# Case Study: Substitutions in a Minibinder for Dps

The target is the DNA starvation/stationary phase protection protein Dps from Myxococcia.

Target sequence: MSTPFSNHVSLPQEAKTQLVDTLNSMLATTSDLRSQVKQAHWNIKGPQFVARHELFDNLAAKLLGYADVIAERAATLGGYATGTVRQSAEHSKLPEYDVRAVDGKHHIKALVDRYSEYTRLIRHAVNQAEKVDDPATEDVYTEILRGTELDMWFLESHLNV

Starting binder sequence: DSWPTKEEMKKFEKFILDMLEFIKKKDPKFAKQIEELKKLLKDFANAIYDGDSDEVKDLHQAAFMKTLMKYANNSKRFMDLMLEFRAQH

A model of the two together, with the target as the first chain:
């Protein structure tokens, strides 16, 4: 049972269980995305290195914050937050990152692709929260969605030449 | 993978200047931040136009990007205006 703890959130138990399961899936995926951004950060070479290196560090810090908010919501709904590295490795919805990549444009494209999939998953999570009448969880996901849309724009060529 | 050409930098500079003016018009409270960003953008653009060393180009690009990210991350209003500009352009 993914929601074993009592709480005062006024939602059906089945809704809380469904929300916690999705929150933990997104926690795993968010943590994995952060690890892939850090992989890019550590290994990027070439022109525009300094700006791209700092961009990736900024993105990783934001994803860590998103993971924390997701985990805290899962706990508030009476679940466990399941956020270890091994949980992320098993449950992330993202493809594995090319751990040998060094080229800056390769990293930009790879991260844009991952952020595109991440935003798709977040939009699905928003729809689930709406269906079960949980506006607080919907708000969590919507805020992350807006932040990741900005981050994806920074990755794209319009702001990072 | 290379630094932008002068032509690419001109397009980038115009796009960013248009965005910064849009933000200032929508919310004049950001006027000082916009002025700072315009100066940093000019320093980066000139490093490209003047053919400065990679070290100088890196320094100016990073200063501009770091400051833009700072304002976008520290103000929901600033972030929202950037997203609004993108949706229109």
């Amino acid at each position: 049972m993914s929601t074993p703890f009592s709480n005062h959130v006024s939602l059906p138990q089945e809704a809380k269980t469904q929300l916690v399961d999705t929150l933990n899936s997104m926690l795993a995926t968010t943590s994995d995305l952060r690890s892939q951004v850090k992989q890019a950060h550590w290994n990027i070479k070439g022109p525009q290195f300094v700006a791209r290196h700092e961009l990736f560090d900024n993105l990783a810090a934001k994803l860590l914050g998103y993971a924390d908010v997701i985990a805290e919501r899962a706990a508030t709904l009476g679940g466990y937050a399941t956020g270890t590295v091994r949980q992320s490795a098993e449950h992330s919805k993202l493809p594995e990152y090319d751990v040998r990549a060094v080229d800056g444009k390769h990293h930009i494209k790879a991260l844009v692709d991952r952020y595109s999939e991440y935003t798709r998953l977040i939009r699905h999570a928003v729809n689930q929260a709406e269906k079960v009448d949980d506006p607080a969880t919907e708000d969590v996901y919507t805020e992350i969605l807006r932040g990741t849309e900005l981050d994806m724009w920074f990755l794209e060529s319009h702001l990072n030449v | 993978d290379s630094w932008p050409t002068k032509e690419e930098m001109k397009k980038f500079e115009k796009f960013i200047l248009d965005m910064l003016e849009f933000i200032k018009k929508k919310d004049p409270k950001f006027a000082k931040q916009i002025e700072e960003l315009k100066k940093l953008l000019k320093d980066f653009a000139n490093a490209i136009y003047d053919g400065d060393s990679d070290e100088v180009k890196d320094l100016h690009q990073a200063a501009f990007m770091k400051t833009l990210m700072k304002y976008a991350n520290n103000s929901k209003r600033f972030m929202d205006l950037m997203l609004e500009f993108r949706a229109q352009h």

Structures and binding outcomes alike were computed from models, and none has been tested by experiment.

## 1. Round 1: S2L/F85L

The predicted binding verdict for S2L/F85L in the binder, judged against the starting design as the reference, was worsened. Binder residue 2 lies in the N-terminal loop, where its backbone hydrogen-bonded to target Q48. That bond survived the change from serine to leucine, as expected of a contact that does not use the side chain. Residue 85, in helix 4, had no steady target contact as phenylalanine or as leucine. Binder I16 and N73 even gained contacts, with target W153 and K62. The contacts therefore do not explain the decline, and the starting design remained the reference.

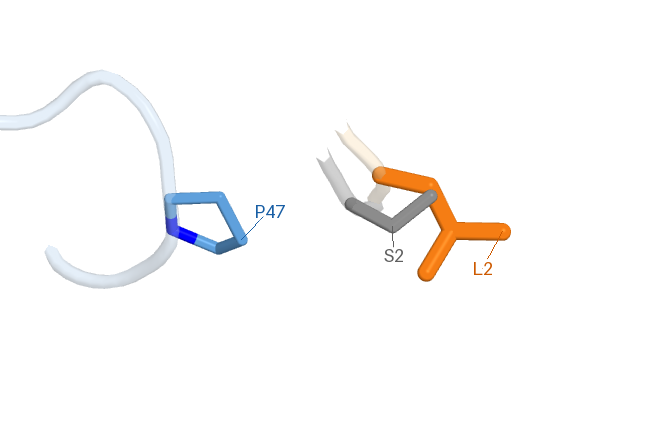
S2L in the binder, near target P47, with the old side chain in gray, the new one in orange and the target's residues in blue. The close-ups each come from a single predicted structure, whose polar contacts are dashed; some don't hold up in repeat predictions, and the text doesn't count them.

## 2. Round 2: D1Q/M82K

Once D1Q/M82K was introduced, the modeled interaction between binder and target weakened greatly. In the reference, binder D1, in the N-terminal loop, formed a salt bridge with target R52, hydrogen-bonded to the backbone of G104 and K105, and lay against K105, despite the like charge of nearby D103. Binder M82, in helix 4, rested on target L150 and W153. Neither new side chain was placed reliably in the model, so its contacts cannot be read. A plausible reason is that lysine put a charge where methionine had met apolar and aromatic surface, but glutamine also removed the charge at position 1, and the two effects cannot be separated. The reference was unchanged.

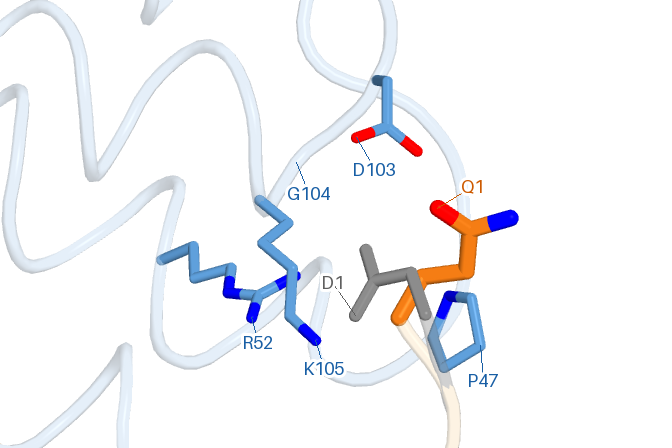
D1Q in the binder, with target P47, R52, D103, G104 and K105.

## 3. Round 3: P4L/Q61R

Against the target, the P4L/Q61R form was predicted to perform worse than the reference. Binder residue 4, in the loop, touched target V161 both as proline and as leucine. Binder Q61, in helix 3, had hydrogen-bonded to target Q48 and lain against Q48 and A51. Arginine kept the Q48 bond, added others to H158 and the backbone of S157, and reached V161. Meanwhile, the N-terminal loop loosened: D1 lost its bond to the K105 backbone, S2 its backbone bond to Q48, and W3 its contact with P47. Those losses may have outweighed arginine's gains. The reference stayed in place.

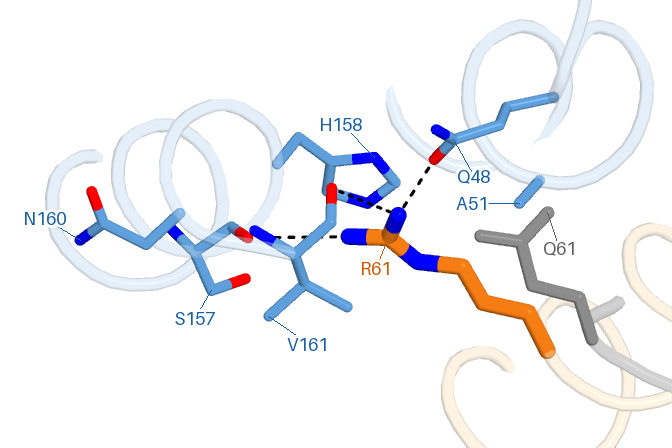
Q61R in the binder, with target Q48, A51, S157, H158, N160 and V161.

## 4. Round 4: A72D/D80E

Introducing A72D/D80E was predicted to lower binding to the target. Binder A72, in helix 3, had rested against target F154. Aspartate gave up that contact for a salt bridge with K62, and it also sat near D151, which carries the same charge. In helix 4, residue 80 kept its salt bridge with target R146 as glutamate. Nearby, binder M69 lost F154 and M82 lost W153. One likely reason is that a charged group suited the aromatic surface at F154 less well than small, apolar alanine. The design was not carried forward.

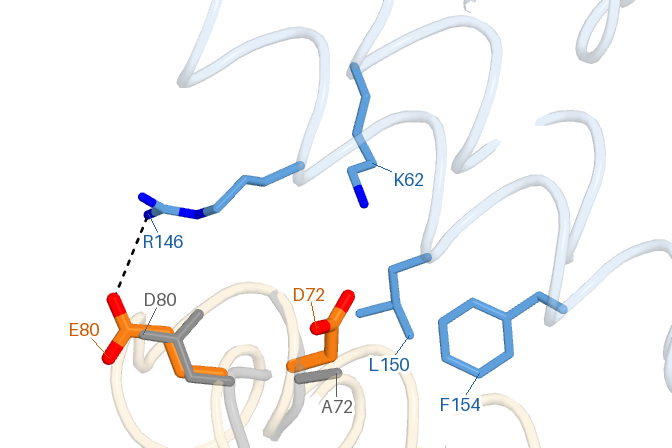
A72D and D80E in the binder, with target K62, R146, L150 and F154.

## 5. Round 5: D1L/P4M

The D1L/P4M variant's predicted affinity for the target, compared with the reference, was much lower. At binder position 1, leucine still touched target K105 but lost the salt bridge with R52 and the hydrogen bonds to the backbone of G104 and K105. At position 4, methionine moved from V161 to N160. Farther away, binder Q61 lost its bond to Q48, although D58 gained one to the backbone of F49. The lost charge at position 1 probably contributed, since leucine cannot form a salt bridge, but the share due to P4M is unknown. The reference stood.

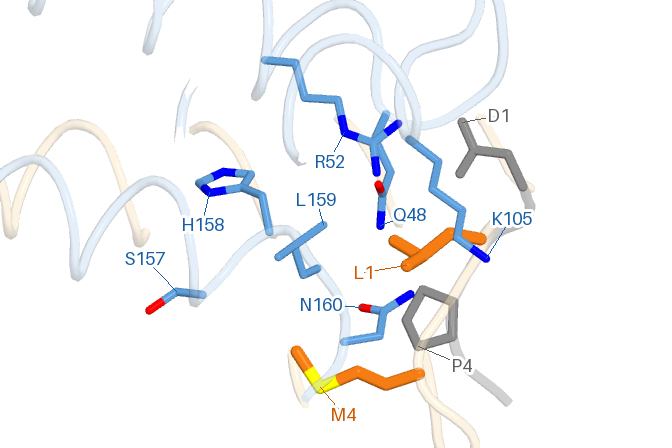
D1L and P4M in the binder, with target Q48, R52, K105, S157, H158, L159 and N160.

## 6. Round 6: I16Q/A72W

The predicted binding verdict for I16Q/A72W in the binder was steady, about level with the reference. Residue 16, in helix 1, had lacked a steady target contact as isoleucine; as glutamine it hydrogen-bonded to target H158. In helix 3, tryptophan at position 72 kept alanine's contact with F154 and added L150. Elsewhere, binder K66 gained a salt bridge with E54, while L68 lost F154 and R86 lost its salt bridge with E156. These gains and losses may roughly have cancelled. With no predicted advantage, the pair was not carried forward.

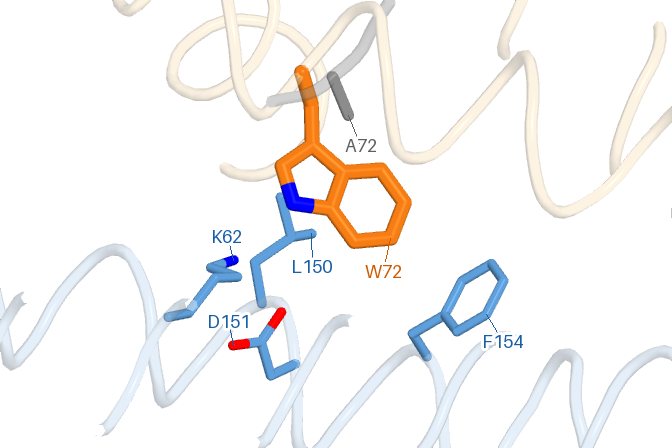
A72W in the binder, with target K62, L150, D151 and F154.

## 7. Round 7: D1Q/W3Y

Once D1Q/W3Y was introduced, the predicted interaction between binder and target weakened. Glutamine at binder position 1 kept only a faint contact with target K105, with neither the salt bridge to R52 nor the backbone bonds of aspartate. At position 3, also in the loop, tryptophan had covered P47 and Q48; tyrosine kept Q48, lost P47 and hydrogen-bonded to the Q48 backbone. The missing charge at position 1 is a reasonable explanation, because uncharged glutamine cannot pair with R52 as aspartate did. The effect of W3Y alone remains unknown, and the reference was retained.

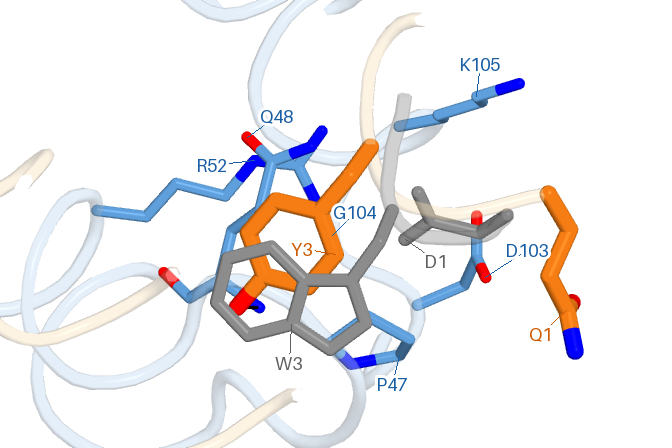
D1Q and W3Y in the binder, with target P47, Q48, R52, D103, G104 and K105.

## 8. Round 8: D1W/F85E

Against the target, the D1W/F85E form was predicted to perform much worse than the reference. Tryptophan at binder position 1 spread over target P47, Q48 and K105 and hydrogen-bonded to Q48, but the salt bridge with R52 was gone. So was the backbone bond from neighboring S2 to Q48. Glutamate at position 85, like phenylalanine before it, had no steady target contact. The larger aromatic surface apparently did not replace aspartate's negative charge. The reference did not change.

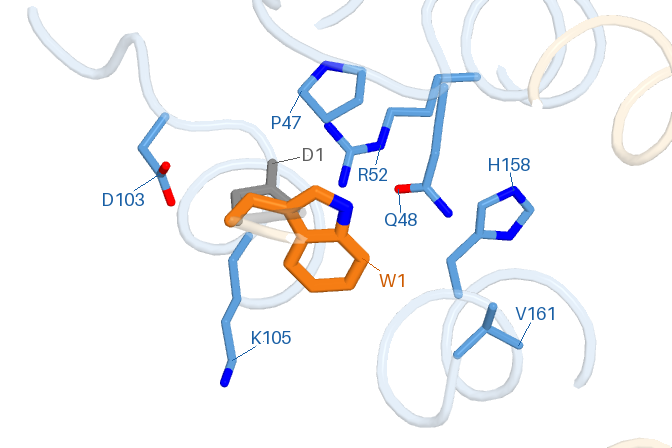
D1W in the binder, with target P47, Q48, R52, D103, K105, H158 and V161.

## 9. Round 9: W3F/Q61M

Introducing W3F/Q61M was predicted to raise binding to the target, and this design became the new reference. Phenylalanine at binder position 3 kept tryptophan's contact with target Q48 but gave up P47. In helix 3, methionine at position 61 lost glutamine's hydrogen bond to Q48, yet still lay against Q48 and A51 and now reached H158. Binder D58 also gained contact with Q48 and a bond to the F49 backbone, while I16 reached W153 as M19 left it. The flexible, apolar methionine may have suited this mixed surface, though the pair was not tested apart.

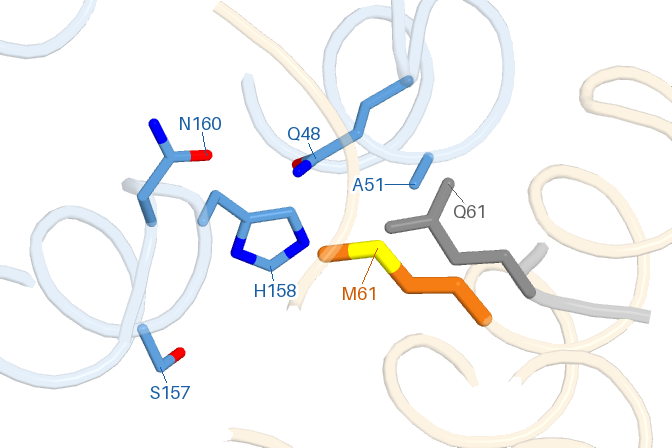
Q61M in the binder, with target Q48, A51, S157, H158 and N160.

## 10. Round 10: F15W/D58P

The F15W/D58P variant's predicted affinity for the target, compared with the new reference, was much lower. Binder residue 15, in helix 1, kept its contact with target W153 as tryptophan. Residue 58, in helix 3, changed far more. As aspartate it had hydrogen-bonded to the backbone of F49, V50 and A51 and lain against Q48 and V50; as proline it made only slight contact with this stretch. Proline's side chain cannot hydrogen-bond, which probably explains much of the loss. The round 9 design remained the reference.

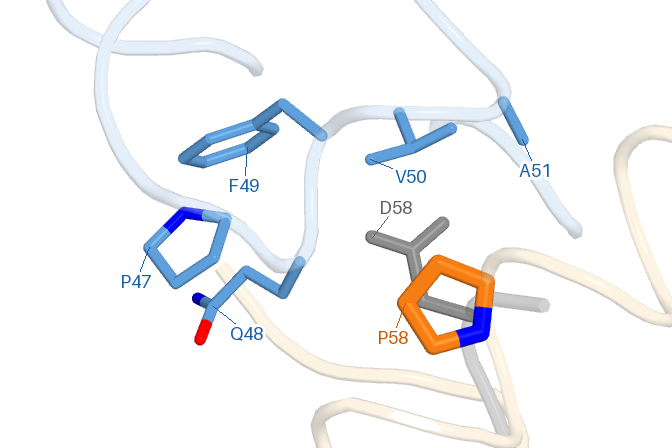
D58P in the binder, with target P47, Q48, F49, V50 and A51.

## 11. Round 11: S2H/D58N

The predicted binding verdict for S2H/D58N in the binder was greatly worsened. Histidine at position 2 preserved the backbone bond to target Q48. Asparagine at position 58 still hydrogen-bonded to the backbone of V50 and A51, exchanged F49 for P47, and stayed against Q48 and V50. Nearby, binder L59 lost V50. So many surviving contacts do not fully account for so large a drop. Loss of aspartate's negative charge is one possible cause, but S2H may also have contributed. The reference held.

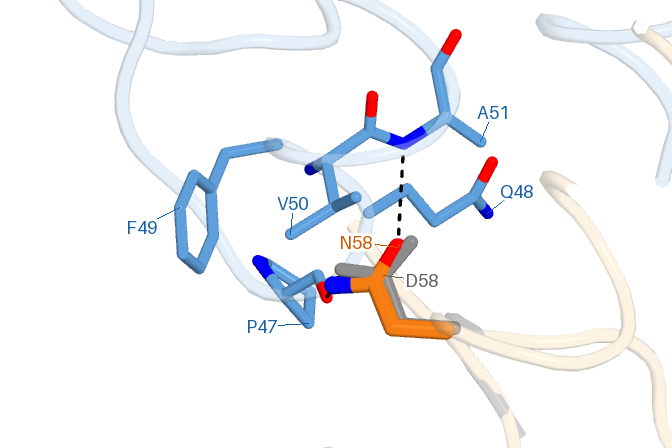
D58N in the binder, with target P47, Q48, F49, V50 and A51.

## 12. Round 12: M61Q/M69L

Once M61Q/M69L was introduced, the predicted interaction between binder and target weakened. Both residues lie in helix 3. Glutamine at position 61 restored the hydrogen bond to target Q48 and kept A51, but lost H158. Leucine at position 69 kept N58 and F154 but lost methionine's contact with L55. The polar bond to Q48 apparently did not make up for the apolar contact given up, although the two substitutions cannot be judged separately. The reference was kept.

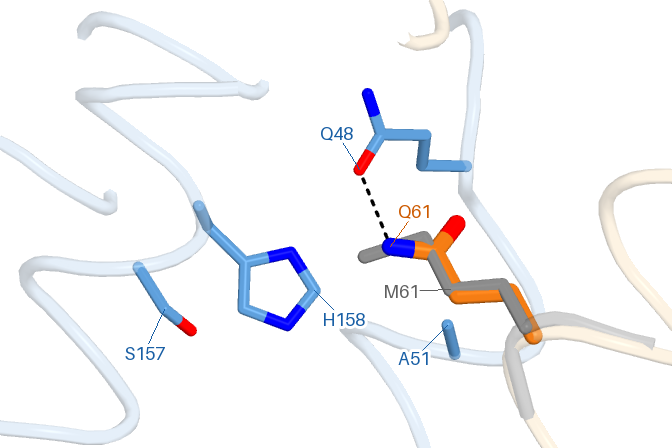
M61Q in the binder, with target Q48, A51, S157 and H158.

## 13. Round 13: D1N/D58L

Against the target, the D1N/D58L form was predicted to perform much worse than the reference. Asparagine at binder position 1 had no steady target contact, where aspartate had paired with R52 and bonded to the K105 backbone. Leucine at position 58 touched target P47 and Q48 but lost every hydrogen bond to the backbone of F49, V50 and A51. Binder L59 and A62 also drew away from V50. Both substitutions removed a negative charge, a likely cause of the loss, though their shares are unknown. The reference remained.

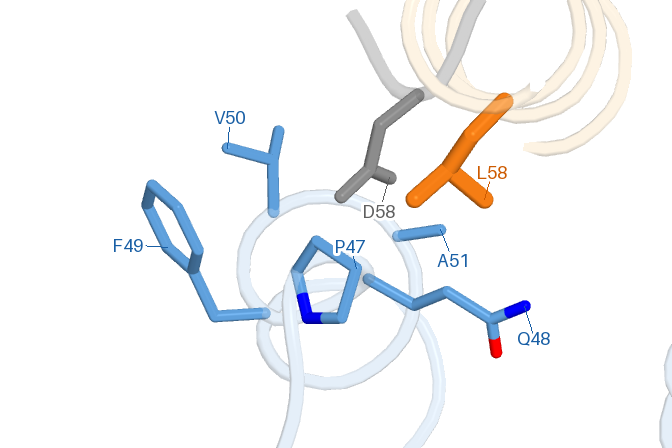
D58L in the binder, with target P47, Q48, F49, V50 and A51.

## 14. Round 14: A72R/M79F

Introducing A72R/M79F was predicted to lower binding to the target greatly. In the reference, binder A72 made only slight contact with target L150; arginine rested on L150, hydrogen-bonded to N58 and formed a salt bridge with D151. In helix 4, phenylalanine at position 79 kept methionine's contact with L150 but exchanged R146 for G147. Binder F12 lost V161, while I16 and L68 lost W153. The new polar contacts evidently did not rescue the design, and the contacts alone do not show which substitution did the harm. It was set aside.

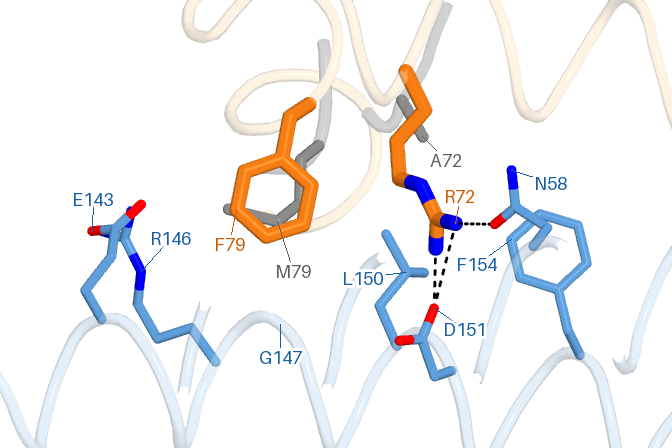
A72R and M79F in the binder, with target N58, E143, R146, G147, L150, D151 and F154.

## 15. Round 15: M79R/R86L

The M79R/R86L variant's predicted affinity for the target, compared with the reference, was higher, so it became the new reference. Both positions lie in helix 4. Arginine at binder position 79 kept methionine's contacts with target R146 and L150 and added a salt bridge with E143, despite the like charge of R146. At position 86, leucine kept arginine's contact with W153, although binder F15 lost its own. The opposite charges of R79 and E143 offer a plausible reason for the gain, but R86L may have shared in it.

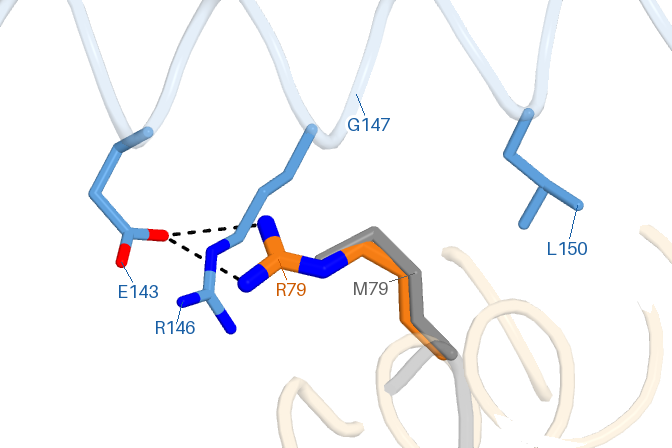
M79R in the binder, with target E143, R146, G147 and L150.

## 16. Round 16: F44Y/D80N

The predicted binding verdict for F44Y/D80N in the binder was steady, about level with the reference. Phenylalanine at position 44, in helix 2, had rested on target V161; tyrosine made only slight contact there. In helix 4, asparagine at position 80 lost aspartate's salt bridge with R146 and kept only a faint contact. The lost contacts do not explain why the prediction held steady. The pair was not carried forward.

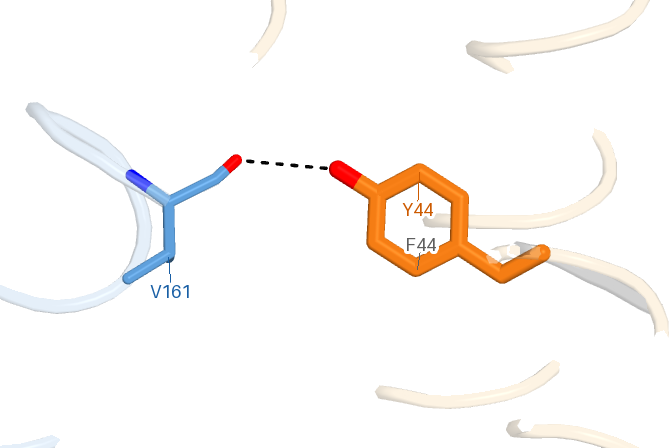
F44Y in the binder, with target V161.

## The final design

The round 15 design was the overall best, with a predicted affinity far above that of the starting binder. It carries W3F, Q61M, M79R and R86L.

Final binder sequence: DSFPTKEEMKKFEKFILDMLEFIKKKDPKFAKQIEELKKLLKDFANAIYDGDSDEVKDLHMAAFMKTLMKYANNSKRFRDLMLEFLAQH

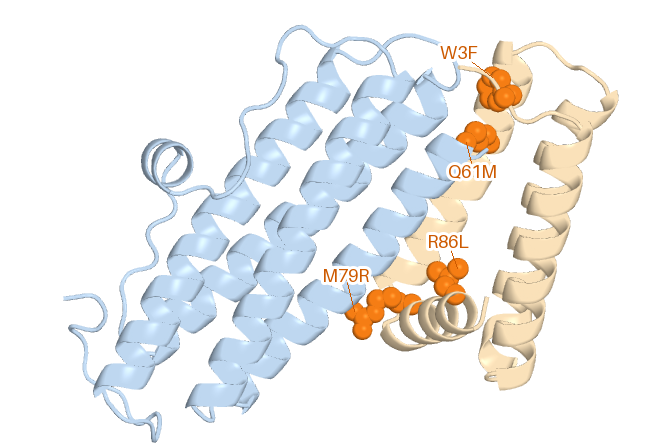
The whole final complex, with the target in pale blue, the binder in pale orange, and the side chains that differ from the start shown as orange spheres.

## What this target wants from a binder

The predictions favor aspartate at binder positions 1 and 58. D1 pairs with target R52 and bonds to the K105 backbone; glutamine, leucine, tryptophan and asparagine all appeared in weaker designs, though always beside a second substitution. D58 bonds to the backbone of F49, V50 and A51, and proline, asparagine and leucine there each accompanied a large predicted loss.

Between these anchors, phenylalanine at position 3 and methionine at position 61 were favored as a pair. At position 61, arginine and glutamine both appeared in weaker designs, even with more hydrogen bonds than methionine.

Along the helices, apolar side chains suit the surface formed by target L150, W153, F154 and V161. The predictions favor keeping methionine at 69 and 82, and leucine at 86. At position 79, arginine can reach E143 while still covering L150. Position 72 is best left small or apolar: alanine and tryptophan were compatible with steady predictions, while aspartate and arginine came with losses. The salt bridge from D80 to R146 looks less critical, since asparagine appeared there without a predicted change.

The main things to avoid are removing the negative charges at 1 and 58, putting charge against the apolar and aromatic surface, and counting new contacts as gains without checking what was lost elsewhere. Most substitutions were made in pairs, so the lessons for single positions remain provisional.